Mutating a helical minibinder against ribosomal protein L7ae

An arginine stood out on one helix of this site, a long, positively charged side chain beside a patch of leucines and an alanine. It belonged to the target, the 50S ribosomal protein L7ae from Bacillota, and the binder was a 73-residue helical miniprotein. All structures here were modeled, and the effects on binding were estimated from them without any experimental test.

Target sequence: MVNKILSLLGLARRAGKTVLGFDSTCAAMEKGRIRLVIMAGDTAVNTRKKMEKNCRRHNVPFYYLANREELGRAIGKKAQVVLGLPTHGLTGLIMKELTAYARAGGVAQRVPCEDDKK

Starting binder: SDLEEEATRLIQAMVSIIEDEIEDEDEAERLWRQLANIVEEYDDDEELLIRLLRRFLRRLKRIVRRQRARRAQ

The predicted pose of the binder on its target:
Amino acid sequence: MVNKILSLLGLARRAGKTVLGFDSTCAAMEKGRIRLVIMAGDTAVNTRKKMEKNCRRHNVPFYYLANREELGRAIGKKAQVVLGLPTHGLTGLIMKELTAYARAGGVAQRVPCEDDKK
Amino acid sequence: SDLEEEATRLIQAMVSIIEDEIEDEDEAERLWRQLANIVEEYDDDEELLIRLLRRFLRRLKRIVRRQRARRAQ
Repeated sequence: MVNKILSLLGLARRAGKTVLGFDSTCAAMEKGRIRLVIMAGDTAVNTRKKMEKNCRRHNVPFYYLANREELGRAIGKKAQVVLGLPTHGLTGLIMKELTAYARAGGVAQRVPCEDDKK
Repeated sequence: SDLEEEATRLIQAMVSIIEDEIEDEDEAERLWRQLANIVEEYDDDEELLIRLLRRFLRRLKRIVRRQRARRAQ
């Protein structure tokens, strides 16, 4: 359920376990501090392409989830486009829920690897 | 505010306990979900939130004590 995932993201934010925004997430990823990236489904095309390239280069999984208003509300903000999450047990649970939601045909989507596109 | 800071301190303490001290993965996942629900549902009322977080923290401490007692046997 999207709501379960959004709840866990809210907890991660209150616990100081989130990196917010494109530039901050990319910087943290360069330092090896990001285990998971979540992007709003309505992220602008150029922002999506740049983040996808960075995530693939650093072997960081990413998912599209909700829209910017829904993501923002979950973390106590008006809108949010990009979230980075570090290695942590809470991130692991979030990834488990994202994987299950994606397998059930939900709106959260894991971007397939290059081999899967063939 | 002082209430907002107190809630944050409680949340961070409980996240650390679940991460560092709860050994059973299935129990840790249940506790993550329960804590997330409390934080989400009562975000608008910091005084009630703090009372519920303190009750949850007492429960976490009991779980850890029982876990430690089992290991000492």

The binder's first helix lay against target R14 and A15 and reached H88 and G89. Its second helix covered target L8, L11, L90 and L93, with salt bridges to K96 and E97. Each mutant was made from the current lead, initially the starting design, and compared with it.

The first mutant was I11L+E19M, both in helix 1. Binder I11 had rested on target R14 and A15, while E19 had lain against target H88 and hydrogen bonded to the backbone of G89. The pair came out far behind in the prediction. The binder could not be placed reliably, and the effects of the two mutations could not be separated.

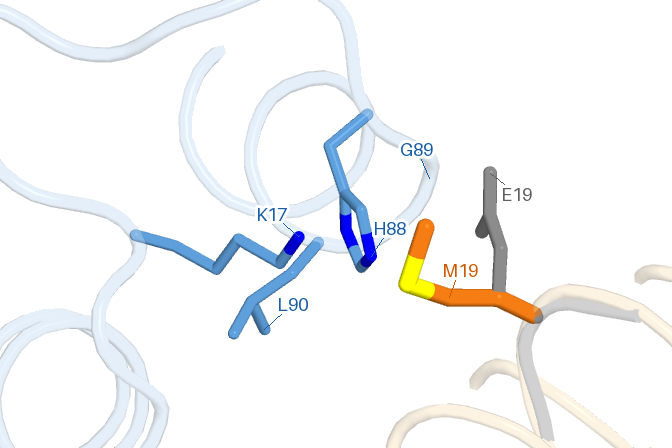
E19M, overlaid on the earlier design's pose near target K17, H88, G89 and L90, with the old side chain gray, the new one orange and target residues blue. Here and below, any dashes link polar atoms that lie close in one sampled model; the text goes by what most predictions agree on, which may be fewer bonds.

I11Y changed only the isoleucine that sat on target R14 and A15. The prediction put it far behind the current lead. No dependable binding pose emerged, perhaps because a tyrosine ring needed more room than this spot offered.

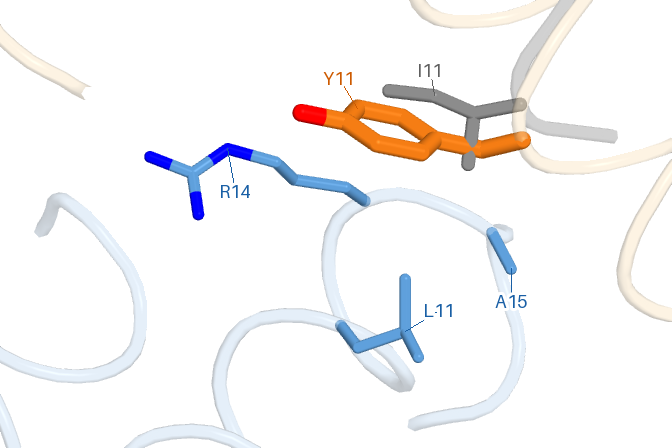
I11Y beside target L11, R14 and A15.

In Q12R+W32F, the binder's glutamine had touched target A15, and its helix 2 tryptophan had spanned target H88, G89, L90 and L93. This mutant finished far behind. R12 still touched A15, and binder E19 gained a hydrogen bond to the L90 backbone, but F32 reached only L90 and L93. Uncovering H88 and G89 may have hurt, although Q12R could also have contributed.

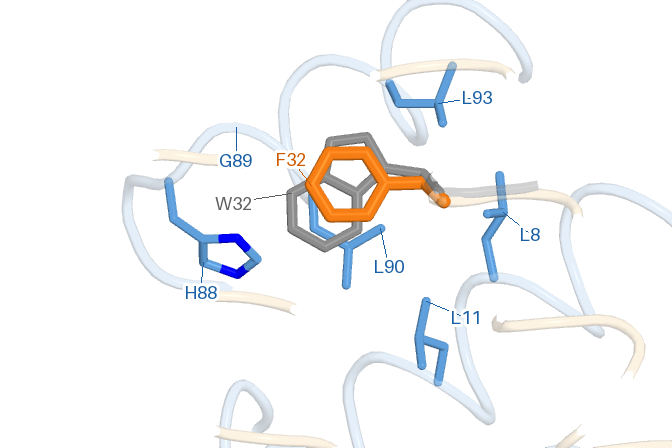
W32F with target L8, L11, H88, G89, L90 and L93.

E19F+L35F replaced the glutamate at target H88 and G89 along with the helix 2 leucine that met target L11. It landed far behind in the prediction, with no trustworthy pose. A lost hydrogen bond and crowding by the rings were both plausible causes.

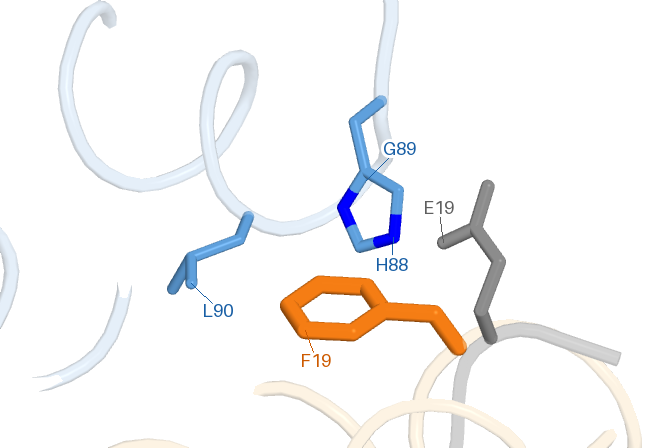
E19F, superimposed on the earlier design's pose, near target H88, G89 and L90.

W32L took on its own the tryptophan covering target H88, G89, L90 and L93. It came out behind, though less severely than the preceding mutants. Leucine kept L90 and L93 but let go of H88 and G89. Binder E19 gained a hydrogen bond to the target's L90 backbone and binder R33 packed against target E97, which apparently did not make up for the shorter reach.

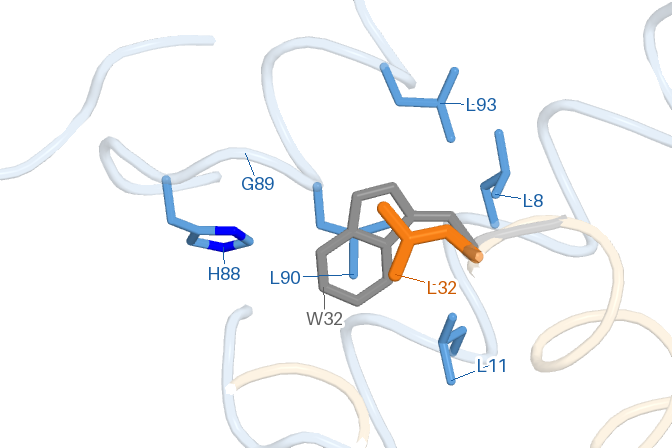
W32L among target L8, L11, H88, G89, L90 and L93.

L35P put proline where leucine had leaned on target L11. The prediction left it far behind, and its placement was uncertain. Proline lacks the backbone NH that a helix uses for hydrogen bonding, so it probably distorted helix 2.

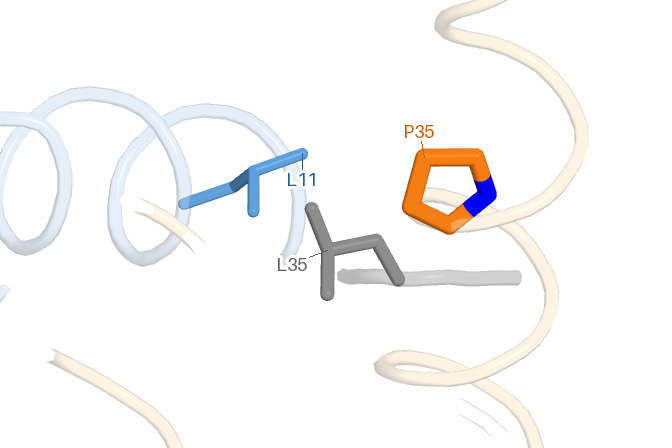
L35P next to target L11.

L49H altered a helix 3 leucine that only grazed target R14. It fell far behind the current lead. Histidine made no lasting contact with the target, and the salt bridge from binder D43 to R14 disappeared. The leucine may have supported the binder's own packing and so helped position the loop carrying D43.

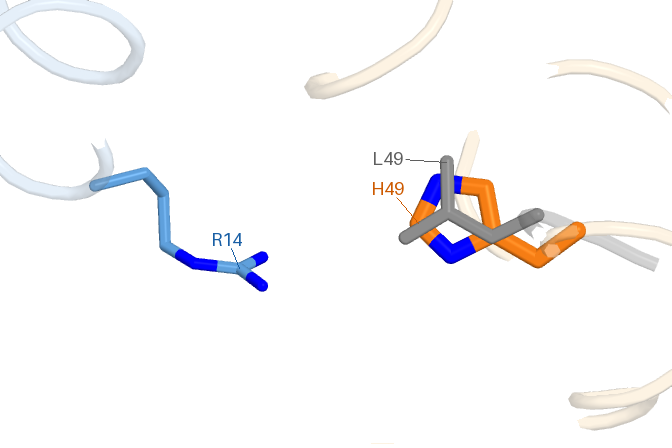
L49H and target R14.

E19G removed the side chain that met target H88 and the G89 backbone. This came out far behind in the prediction. Glycine held no stable contact, and binder A36 also lost touch with target L8. The likely cost was the missing polar anchor, possibly compounded by glycine loosening the helix.

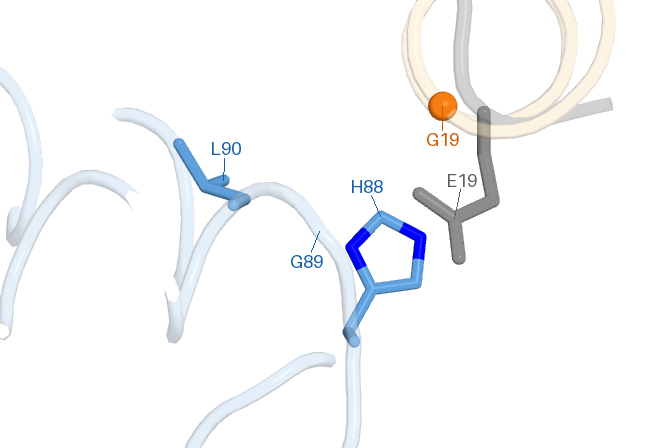
E19G near target H88, G89 and L90.

I11F+E40D changed the isoleucine on target R14 and A15 and shortened a helix 2 glutamate that had hydrogen bonded to target S7. The result was far behind, without a convincing pose. Crowding at binder position 11 would agree with I11Y, but the share of E40D remained unknown.

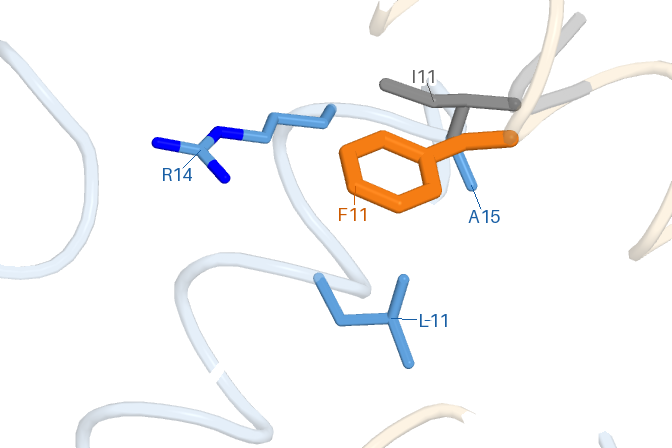
I11F with target L11, R14 and A15.

Next came Q12N+N37S, where the glutamine had packed against target A15 and the asparagine had just brushed target S7. The prediction placed it far behind. Binder N12 only skimmed target R14, A15 and G16, and S37 stayed marginal at S7. Looser packing on A15 may have mattered, but such small contact changes did not explain so large a drop.

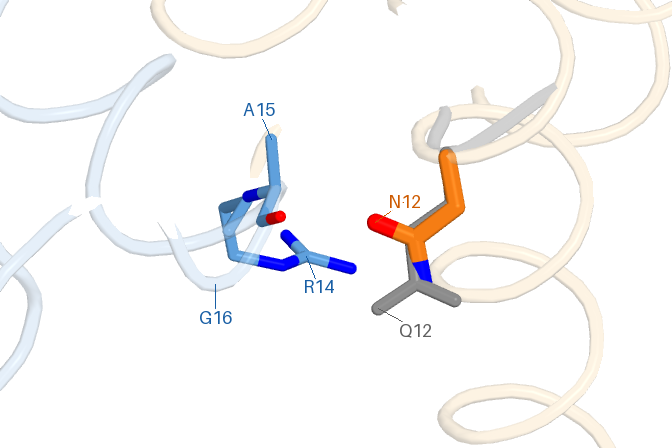
Q12N beside target R14, A15 and G16.

L49F introduced an aromatic ring at the leucine lying at the fringe of target R14. It too ended far behind, and no reliable complex was obtained. Since phenylalanine is also hydrophobic, this and L49H together suggested that leucine's shape mattered, perhaps within the binder's fold.

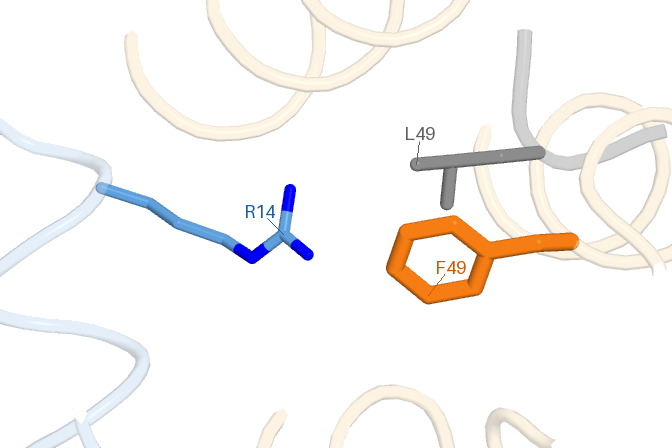
L49F near target R14.

E19L swapped the glutamate at target H88 and G89 for a hydrophobic residue of similar size. The mutant trailed far behind in the prediction and had no well-defined pose. Leucine suits a helix but its side chain cannot hydrogen bond, which pointed to the carboxylate as the important feature.

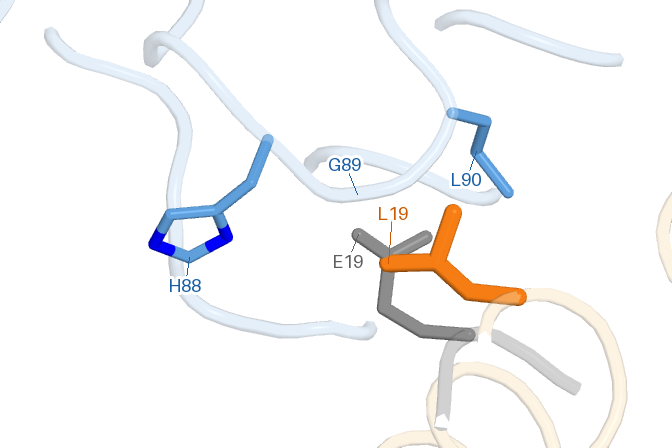
E19L alongside target H88, G89 and L90.

E19D+W32R changed both binder residues facing target H88 and G89, the tryptophan having also covered L90 and L93. Together they came out far behind. D19 scarcely reached H88 and G89, R32 packed only against G89 and L90, and binder A36 lost target L8. Aspartate may have been too short, and a charged arginine was probably a poor neighbor for leucines.

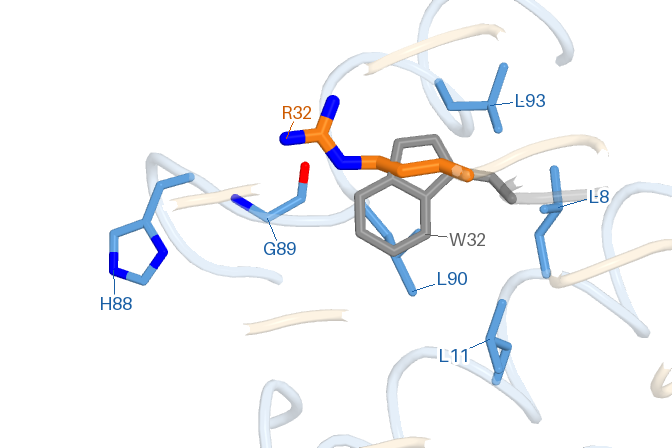
W32R amid target L8, L11, H88, G89, L90 and L93.

E19N+R33L replaced the same glutamate at target H88 and G89, plus an arginine that had lain on target L93 and paired with E97. The prediction had it far behind, with the binder's position unresolved. Neither new residue carried its predecessor's charge or length, so either could have been responsible.

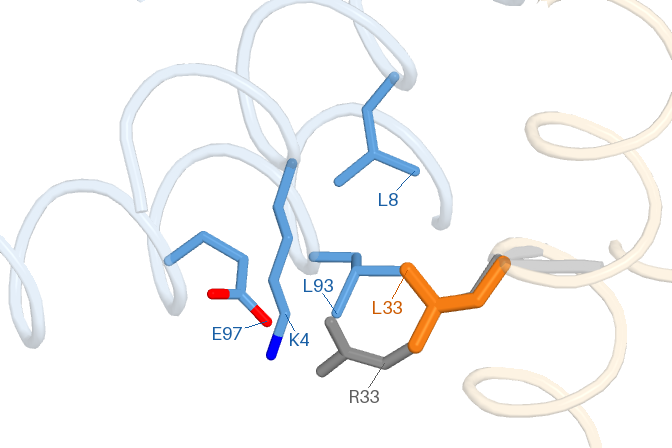
R33L, laid over the earlier design's pose, with target K4, L8, L93 and E97.

E4Q+E29R exchanged two binder glutamates. E4 had made only glancing contact with target R14, whereas E29 had packed against target L93 and K96 and formed a salt bridge with that lysine. This mutant came out far behind. There was no credible pose to inspect, though repulsion between the new arginine and K96 was a reasonable guess.

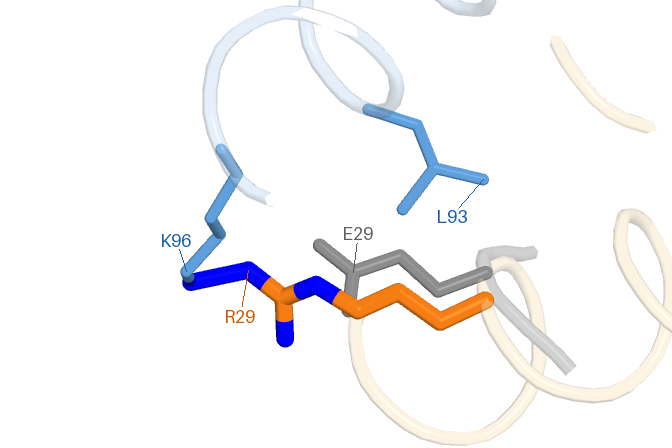
E29R facing target L93 and K96.

T8D changed a helix 1 threonine that had lightly touched target R14. It came out ahead in the prediction and replaced the starting design as the current lead. The aspartate formed a salt bridge with R14. As this was the only mutation, the gain was its own, most likely because it turned a marginal contact into a charge pair while leaving the nearby packing intact.

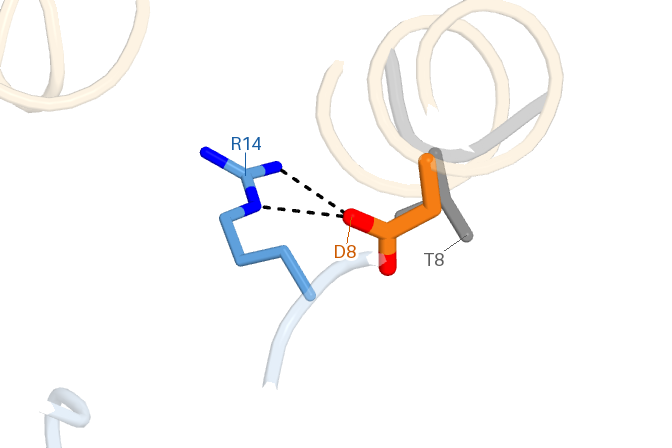
T8D beside target R14.

With T8D carried forward, D20E lengthened a helix 1 aspartate that had no persistent contact with the target. The prediction put it about level with the current lead, and it was not kept. Glutamate did not engage the target either, so the same charge on a longer side chain presumably changed little.

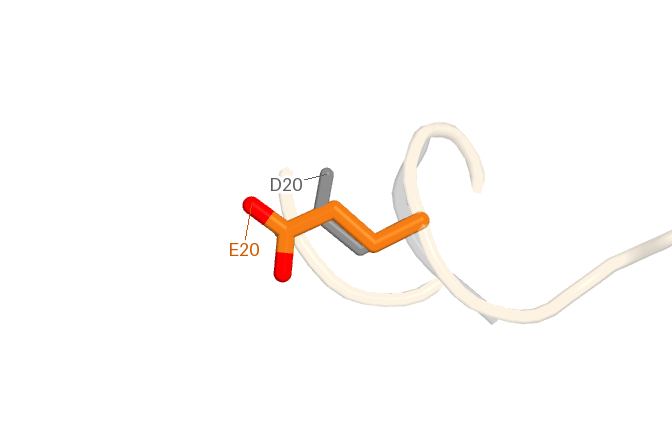
D20E, with no target residue near enough to be drawn.

E29F+W32Y was also built on T8D. The glutamate had touched target L93 and paired with K96, and the tryptophan had covered target H88, G89, L90 and L93. This mutant came out ahead and became the current lead. F29 packed against target G92, L93 and K96, while Y32 held H88, G89 and L90. The K96 salt bridge was gone, binder E40 lost its hydrogen bond to target S7, and binder R33 sat near the like-charged K96. Those costs were plausibly outweighed by the rings dividing the surface, with phenylalanine lying over glycine, leucine and the lysine's hydrocarbon stem. Neither mutation was tested alone, so the credit belonged to the pair.

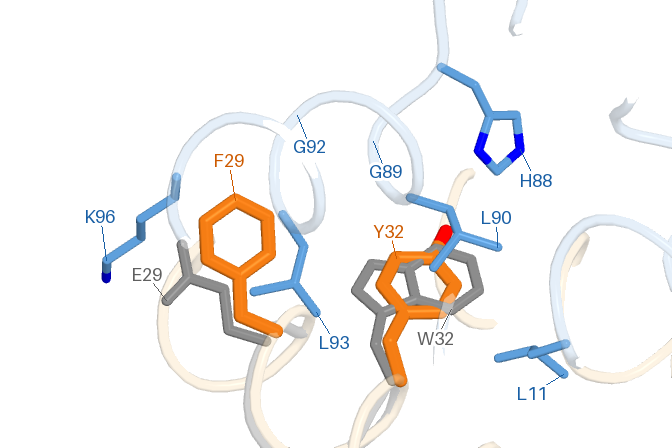
E29F+W32Y with target L11, H88, G89, L90, G92, L93 and K96.

The best design overall was T8D+E29F+W32Y, which came out far ahead of the start in the prediction and had a confidently modeled interface.

Final binder: SDLEEEADRLIQAMVSIIEDEIEDEDEAFRLYRQLANIVEEYDDDEELLIRLLRRFLRRLKRIVRRQRARRAQ

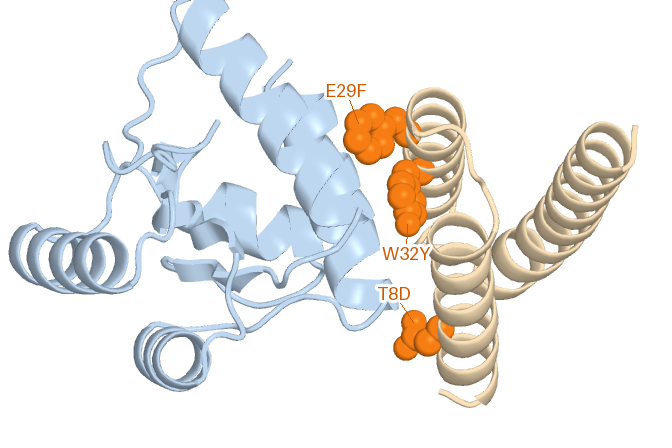
The whole final complex, with the target pale blue, the binder pale orange and the side chains that differ from the start as orange spheres.

Around target R14, the predictions favored acidic partners beside compact hydrophobic packing. In the final model, binder D8 and E46 formed salt bridges with R14, while binder I11, Q12 and V15 covered target A15. Binder V15, L35 and A36 met target L11, and A36 also touched L8 and hydrogen bonded to S7 through its backbone.

Along the stretch from target H88 to E97, the predictions favored a glutamate at binder position 19, long enough to hydrogen bond to the G89 backbone. They also favored an aromatic residue at position 32 that reached both H88 and G89, as tryptophan and tyrosine did, with the best result from Y32 together with F29 over target G92, L93 and K96. Binder R33 kept its salt bridge to target E97.

The clearest things to avoid, judging from single mutations in the binder, were glycine or leucine at 19, tyrosine at 11, leucine at 32, proline at 35, and histidine or phenylalanine at 49. That position hardly met the target, yet predicted binding depended strongly on keeping its leucine.